Designing a nanobody against a Rhizobium DUF982 protein

The target is a DUF982 domain-containing protein from an unclassified Rhizobium.

Target sequence: MGEVVAVQMKAHWSMPVSITTPQRLIKVVRGPEEAHAALMHAWPDGVHRDRFLSAKRACIAALCGRQTPQYARTMFVYACQEARIPYREGNLPL

Starting nanobody, numbered sequentially rather than by an antibody scheme: QVQLQESGGGLVQPGGSLRLSCAASGLTSSFNIISWYRQAPGKERELVATTILGEGETQYADSVKGRFTISRDNAKNTVSLQMNSLKPEDTAVYYCNLAQIRGNYLYLYWGQGTQVTVSS

Modelled complex:
Amino acid sequence: MGEVVAVQMKAHWSMPVSITTPQRLIKVVRGPEEAHAALMHAWPDGVHRDRFLSAKRACIAALCGRQTPQYARTMFVYACQEARIPYREGNLPL
Amino acid sequence: QVQLQESGGGLVQPGGSLRLSCAASGLTSSFNIISWYRQAPGKERELVATTILGEGETQYADSVKGRFTISRDNAKNTVSLQMNSLKPEDTAVYYCNLAQIRGNYLYLYWGQGTQVTVSS
């Protein structure tokens, strides 16, 4: 019989990152899970990949409890800069 | 409630192979990541391999790349770790870990572990 030990941690960023996707849609990214989804499904082709890969790894590490959500946020912002994706830190303007 | 059960550990000679399995029960429809960790006596627990259920993305520790393969059987909610070319340094208790997002919170679950011993 195996035993399971659960650890509960807050996963969302206090300050979101809003991005404009290559399809020109605004996406509010609130944490490592949404950031990982954006990297997997909304990233432009043919972009330099070092920051992209680091951001994916940081998001996965945060989702596994090996890294802080804030570190993943920092890496995600760097990936946006690398890909020249327009972004804004904070709430989405109306 | 989530439960994780590891199996497949044992004693093997250097150069041999073992296949570990992690059976997960009590899963919901939330986002799930399964990882294998190992801990040798007197050492810190270290990451071995990670897979995202559904997406198929995998990651490996450098010390096991090319020798270990993580794979999934979605029909049985089972994740396996195929360990080839085993070395004495691979001797450890191997743990399955599940990470889930539910709402704003991350939940981590650990199995009890399975012993792997590589000795001549």

All structures here are modelled, and every binding outcome is a prediction drawn from them, not a measurement.

The first design makes Q59P in the binder's CDR2, where the glutamine rests against target I60. The variant shows a large loss of predicted affinity. No reliable complex emerges, perhaps because proline removes a backbone NH and distorts the strand. The starting design remains the incumbent, the best so far, on which the next design is built.

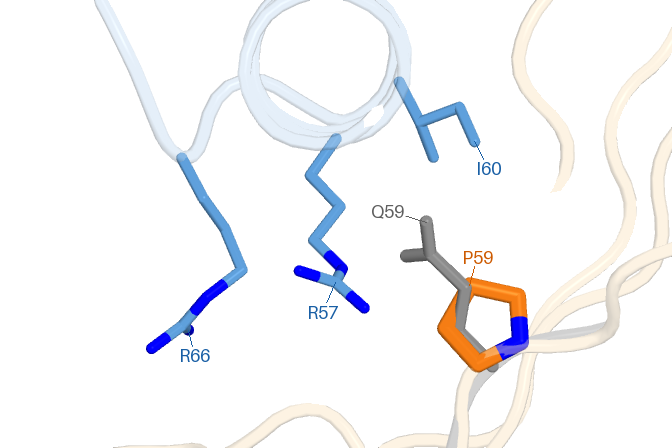
Q59P near target R57, I60 and R66, with the old side chain gray, the new one orange and target residues blue. Here and below, any dashes link polar atoms that lie close in one sampled model; some don't hold up in repeat predictions, and the text doesn't count them.

S35K changes a CDR1 serine that only grazes target C64 and R66. The predicted binding outlook is strongly negative. The binder cannot be placed with confidence, and a long, positive lysine plausibly lacks room here or is repelled by target R66.

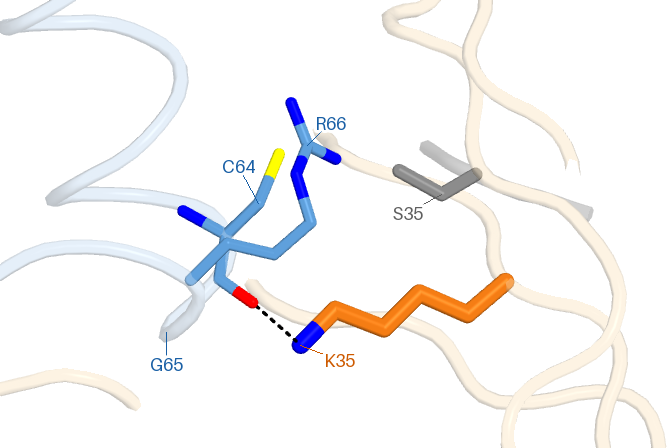
S35K beside target C64, G65 and R66.

L106T alters a CDR3 leucine that pairs its backbone with target M9 and lies against target M9 and L63. Applied to this binder, it is predicted to benefit binding, and the design becomes the incumbent. Threonine keeps both interactions with target M9 and hydrogen-bonds to the backbone of target L63, so a short polar side chain seems to suit this spot. Elsewhere, binder A99 meets target C64, binder Q59 moves from target I60 to R57, and binder E57 also leaves I60.

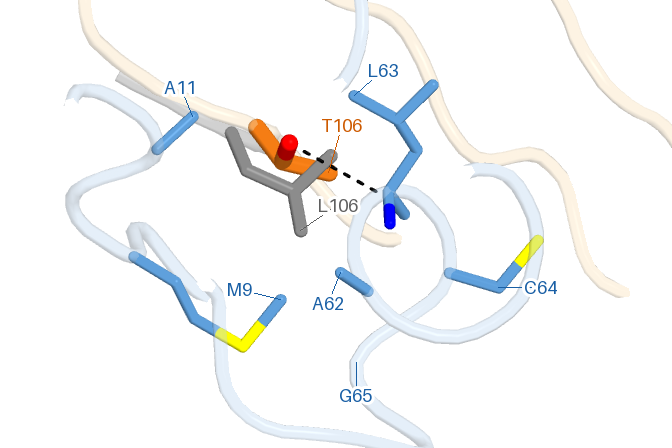
L106T with target M9, A11 and A62 to G65.

L108I changes a CDR3 leucine that bonds backbone to backbone with target V7 and contacts target M9 and C64. Against the incumbent, this variant is expected to bind more weakly. Isoleucine loses the backbone bond and only brushes target V4 and C64. Its branch, closer to the main chain, may keep this stretch from lying along the target's strand.

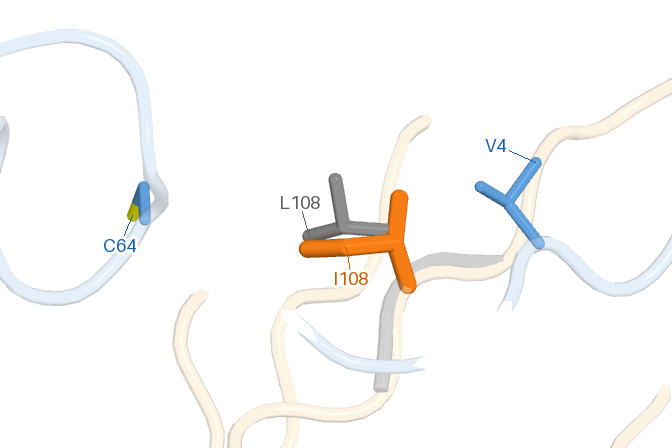
L108I near target V4 and C64, with the old binder laid onto the new pose.

F31H+I33V+T106R spans CDR1 and CDR3. Binder F31 touches target E33 and L63, I33 touches target L63 and C64, and T106 links target M9 and L63. The result is a loss of predicted affinity. H31 gains a hydrogen bond to target E33 and V33 keeps its partners, but R106 lacks threonine's bond to the target L63 backbone. That may matter, though the three effects cannot be separated.

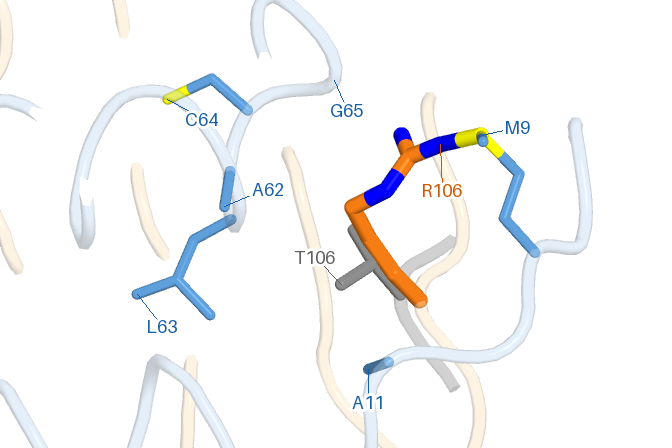
T106R with target M9, A11 and A62 to G65.

E57G+Y105H changes a CDR2 glutamate that hydrogen-bonds to target H36 and forms a salt bridge with target K56, plus a CDR3 tyrosine lying across target Q8, M9 and K10. The computed binding outlook is negative. G57 makes no lasting contact, and H105 retains only target Q8. Either the missing charge pair or the smaller ring could be responsible.

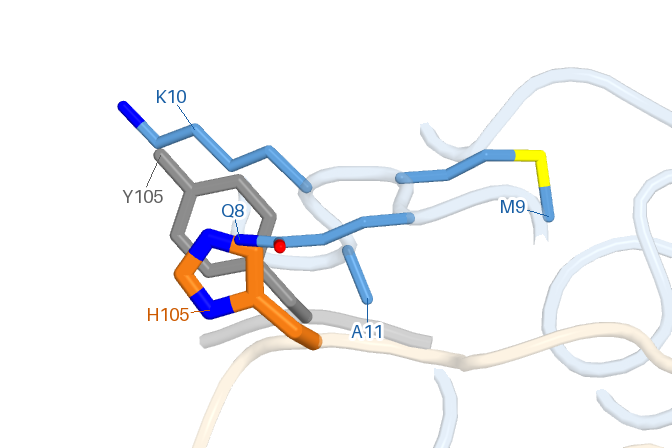
Y105H alongside target Q8 to A11.

A99M+T106Y+Y107H falls entirely in CDR3, where A99 contacts target C64, T106 bonds to target M9 and L63, and Y107 leans on target Q8. The combination is predicted to be highly detrimental to binding. It yields no trustworthy pose, so crowding by the larger side chains at 99 and 106 is only a guess.

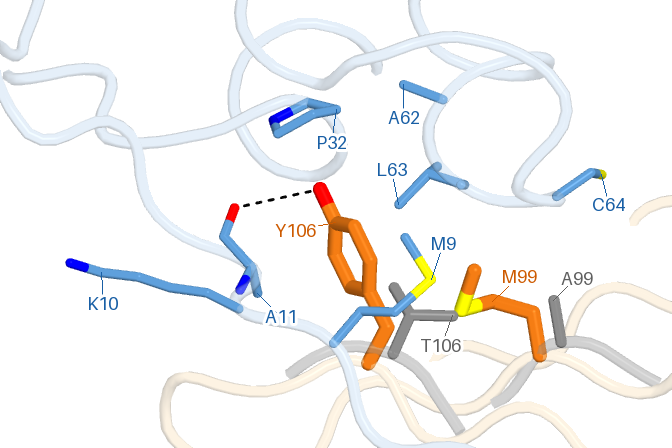
T106Y and A99M among target residues including M9, P32, L63 and C64.

A99V+N104S changes that same alanine beside target C64, and a CDR3 asparagine that pairs with the backbone of target A11 and bonds to and touches target H12. Compared with the incumbent, the variant is predicted to bind more tightly, and both mutations carry forward. V99 still meets target C64, perhaps filling the space better, while binder S104 and G103 make backbone hydrogen bonds with target K10. The loop's pairing shifts along the target strand: binder T106 now partners target Q8, and binder L108 partners target V5 and A6. This new register may contribute, but neither mutation can be credited alone.

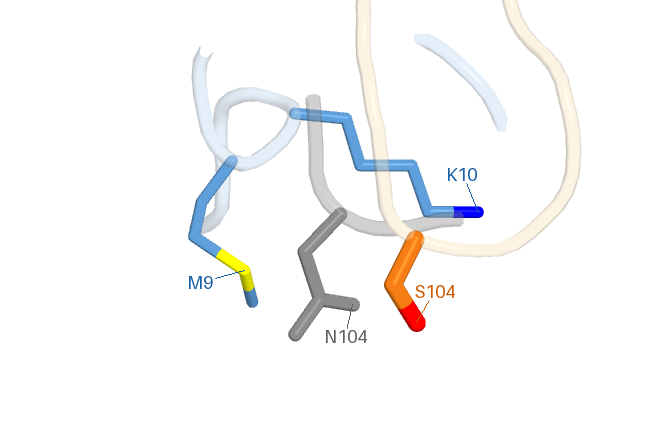
N104S near target M9 and K10, with the old binder laid onto the new pose.

I33M+E57Q+Y109R touches all three CDRs. I33 sits on target I60, L63 and C64, E57 bonds to target H36 and contacts K56, and Y109 lies on target E3 and V4. Predicted affinity falls sharply. Without a dependable complex the cause is unclear, although a poorer fit at 33 and the lost negative charge at 57 are candidates.

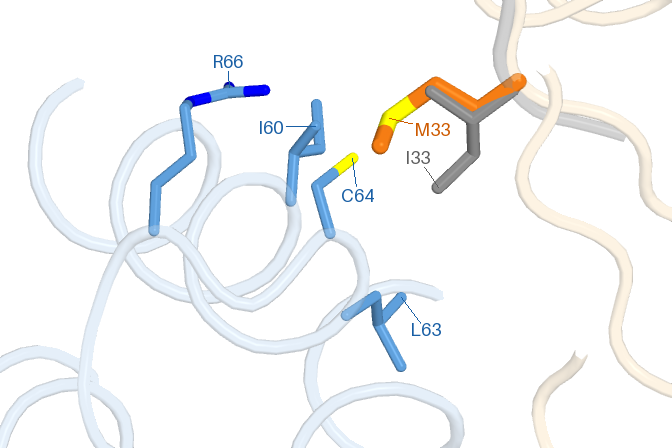
I33M near target I60, L63, C64 and R66, with the variant laid onto the earlier pose.

I33F+L108D replaces the isoleucine on that hydrophobic patch and the leucine paired with target V5 and A6. The modelled outlook for binding is very poor. No convincing arrangement is found. Phenylalanine may be too bulky, and aspartate may pay a high price for burying its charge.

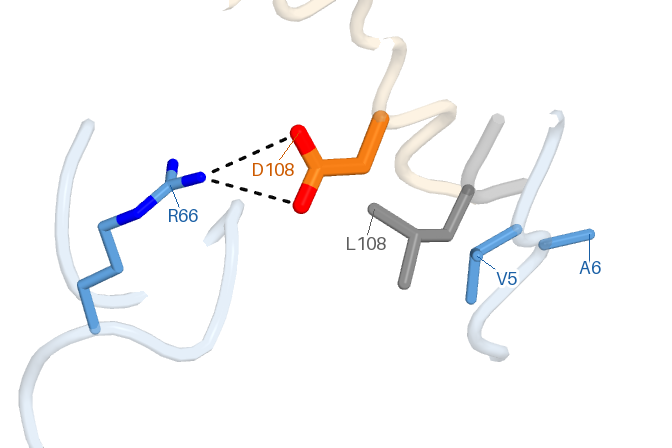
L108D with target V5, A6 and R66.

F31G+Y105M+L108I changes F31, now against target H36, Y105, now against target V7 and M9, and L108, paired with target V5 and A6. Together they are predicted to harm binding severely. G31 loses steady contact, M105 reaches only target Q8, and I108 gives up its backbone bonds. This echoes L108I alone, though removing two aromatic rings may add to the damage.

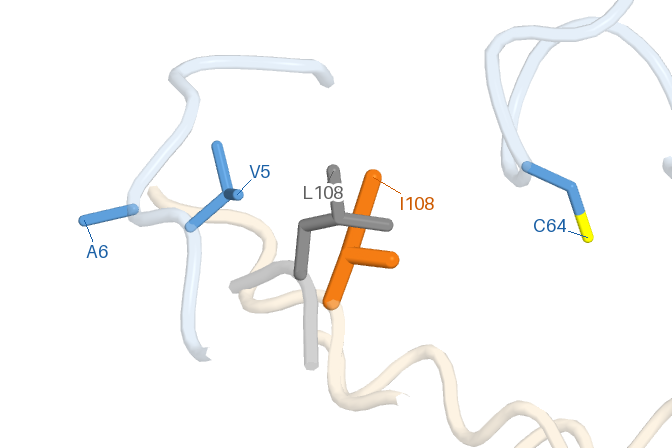
L108I with target V5, A6 and C64.

Y105W+T106S+L108W reworks the CDR3 strand, where Y105 covers target V7 and M9, T106 pairs with target Q8, and L108 with target V5 and A6. Relative to the incumbent, the variant is expected to bind far more weakly. W105 spreads over target Q8 to K10, and W108 over target V7, M9, C64 and G65. However, S106 and W108 revert to pairing with target M9 and V7, and binder G103 and S104 lose their bonds to target K10. Broad packing apparently does not make up for the lost register.

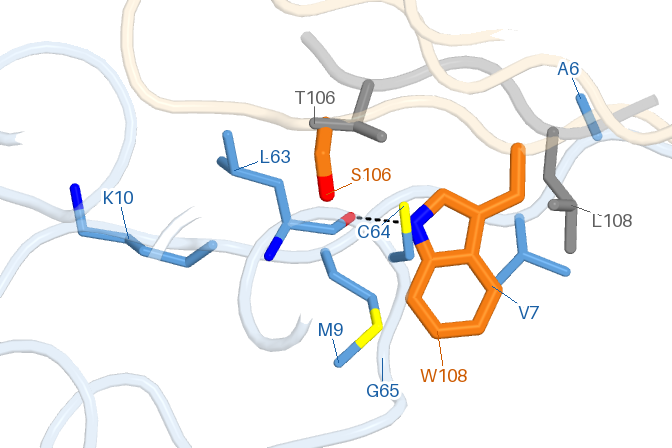
L108W and T106S among target residues including V7, M9, L63 and C64.

T106Q changes only the threonine paired with target Q8. The variant suffers a large loss of predicted affinity. Glutamine pairs with target M9 instead, touches target M9, A11 and L63, and bonds to the backbone of target A62. Meanwhile, binder L108 loses its bond to target V5 and its packing on A6, and binder W110 leaves V5. The longer side chain seems to win local contacts at the expense of the rest of the strand.

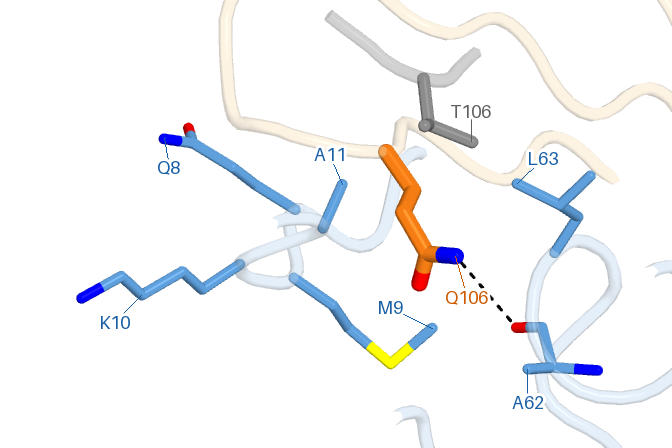
T106Q with target Q8 to A11, A62 and L63.

I33Y+V99E+I101V alters three aliphatic residues. I33 covers target I60, L63 and C64, V99 meets target C64, and I101 in CDR3 touches target K10, E33 and L63. The predicted binding outlook is strongly unfavorable, and no credible pose results. A large ring and a charge probably suit this hydrophobic surface poorly, though neither is tested alone.

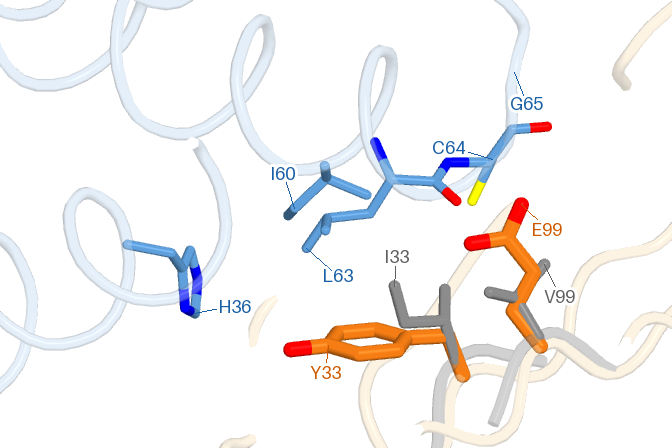
I33Y and V99E near target H36, I60, L63 and C64, with the variant laid onto the earlier pose.

E57P replaces the CDR2 glutamate that bonds to target H36 and rests on target K56. In this binder it is predicted to be very damaging to binding. The model settles on no reliable complex. Proline cannot supply the side-chain hydrogen bond and may also bend the loop.

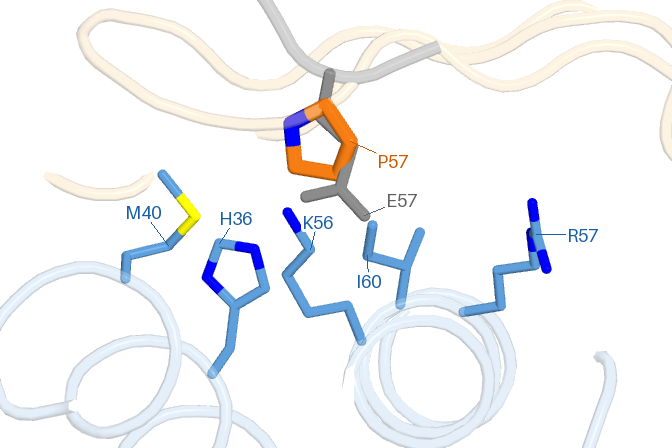
E57P with target H36, M40, K56, R57 and I60.

T28S+E57D+L108Y changes a CDR1 threonine with no stable target contact, the glutamate at target H36 and K56, and the leucine paired with target V5 and A6. Set against the incumbent, the variant is predicted to bind more tightly, and it takes over with all three mutations. S28 still makes no steady contact. D57 keeps the bond to target H36, packs against target H36, M40 and K56, and forms a salt bridge with that lysine. Y108 preserves the backbone pairing, adds contacts with target Q8 and C64, and bonds to the backbone of target L63. Binder E55 also gains a bond to target H41, while binder F31 eases off target H36. The shorter acid and a tyrosine bridging strand and helix are both plausible contributors.

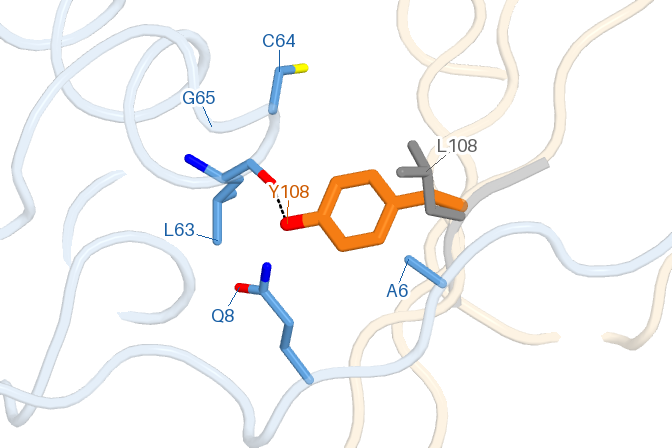
L108Y with target A6, Q8, L63, C64 and G65.

F31V+Q59A changes a phenylalanine that now only skims target E33, H36 and L63, and a glutamine lying against target R57 and I60. Predicted affinity drops steeply, and the binding pose becomes uncertain. Alanine may be too short to reach the target helix, or F31 may help shape its own loop.

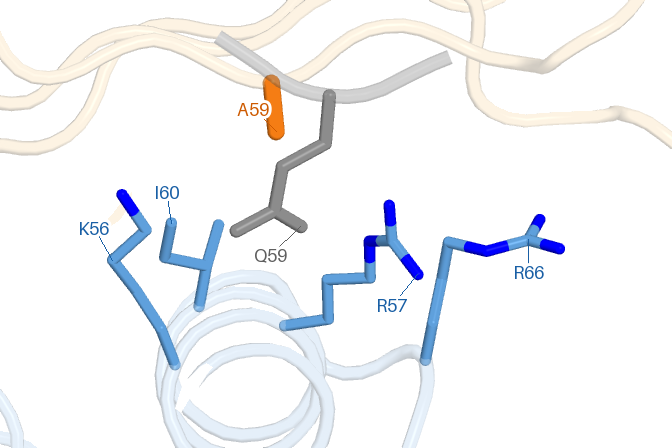
Q59A with target K56, R57, I60 and R66.

G54R changes a CDR2 glycine with no persistent target contact. The predicted binding outlook is about neutral, so the incumbent stays. Arginine finds no steady partner either and probably faces solvent.

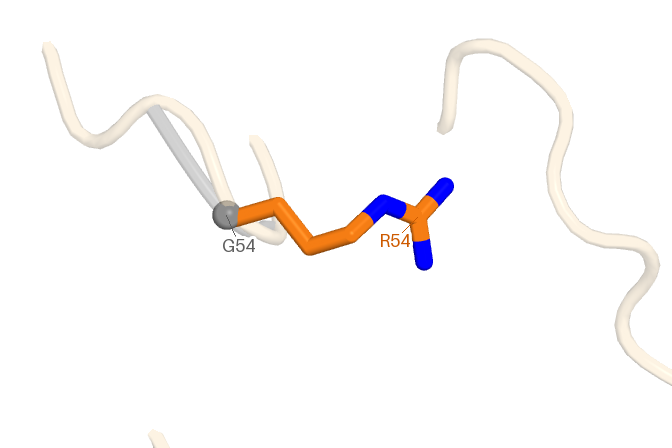
G54R, with no target residue close enough to be drawn.

The best design overall carries T28S+E57D+A99V+N104S+L106T+L108Y. It is predicted to bind far better than the starting nanobody, and its interface is modelled with confidence.

Final sequence: QVQLQESGGGLVQPGGSLRLSCAASGLSSSFNIISWYRQAPGKERELVATTILGEGDTQYADSVKGRFTISRDNAKNTVSLQMNSLKPEDTAVYYCNLVQIRGSYTYYYWGQGTQVTVSS

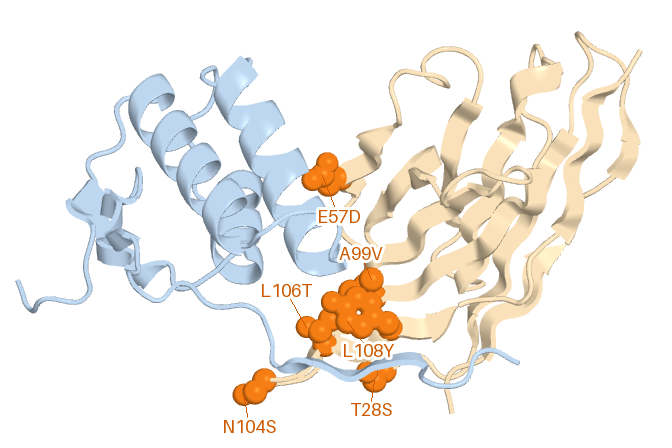
The whole final complex, with the target pale blue, the binder pale orange and side chains that differ from the start as orange spheres.

For this target, the predictions favor a CDR3 that runs along the N-terminal strand, with binder positions 104, 106 and 108 pairing with the backbone of target K10, Q8, and V5 and A6 respectively. Threonine is the preferred residue among those tried at 106. Serine at 104 and tyrosine at 108 belong to favored combinations, with the tyrosine also reaching the target helix. Binder Y105, Y107, Y109 and W110 cover the target's N-terminal stretch with aromatic rings.

On the patch formed by target I60, L63 and C64, the predictions favor aliphatic side chains of moderate size, as in binder I33, I52, V99 and I101. Beside it, they favor an acid at binder 57, aspartate in the best design, facing target H36 and K56, and glutamine at binder 59 against target R57 and I60. Framework Y37 and L47 of the binder hold target R66, though alternatives there are untested.

The predictions argue against proline at binder 57 or 59, lysine at 35, glutamine at 106 and isoleucine at 108. Less certainly, because these appear only in combinations, they disfavor bulkier residues at 33, acids at 99 or 108, and the loss of F31 or Y105. Added side-chain contacts appear most useful when the backbone pairing with the target survives.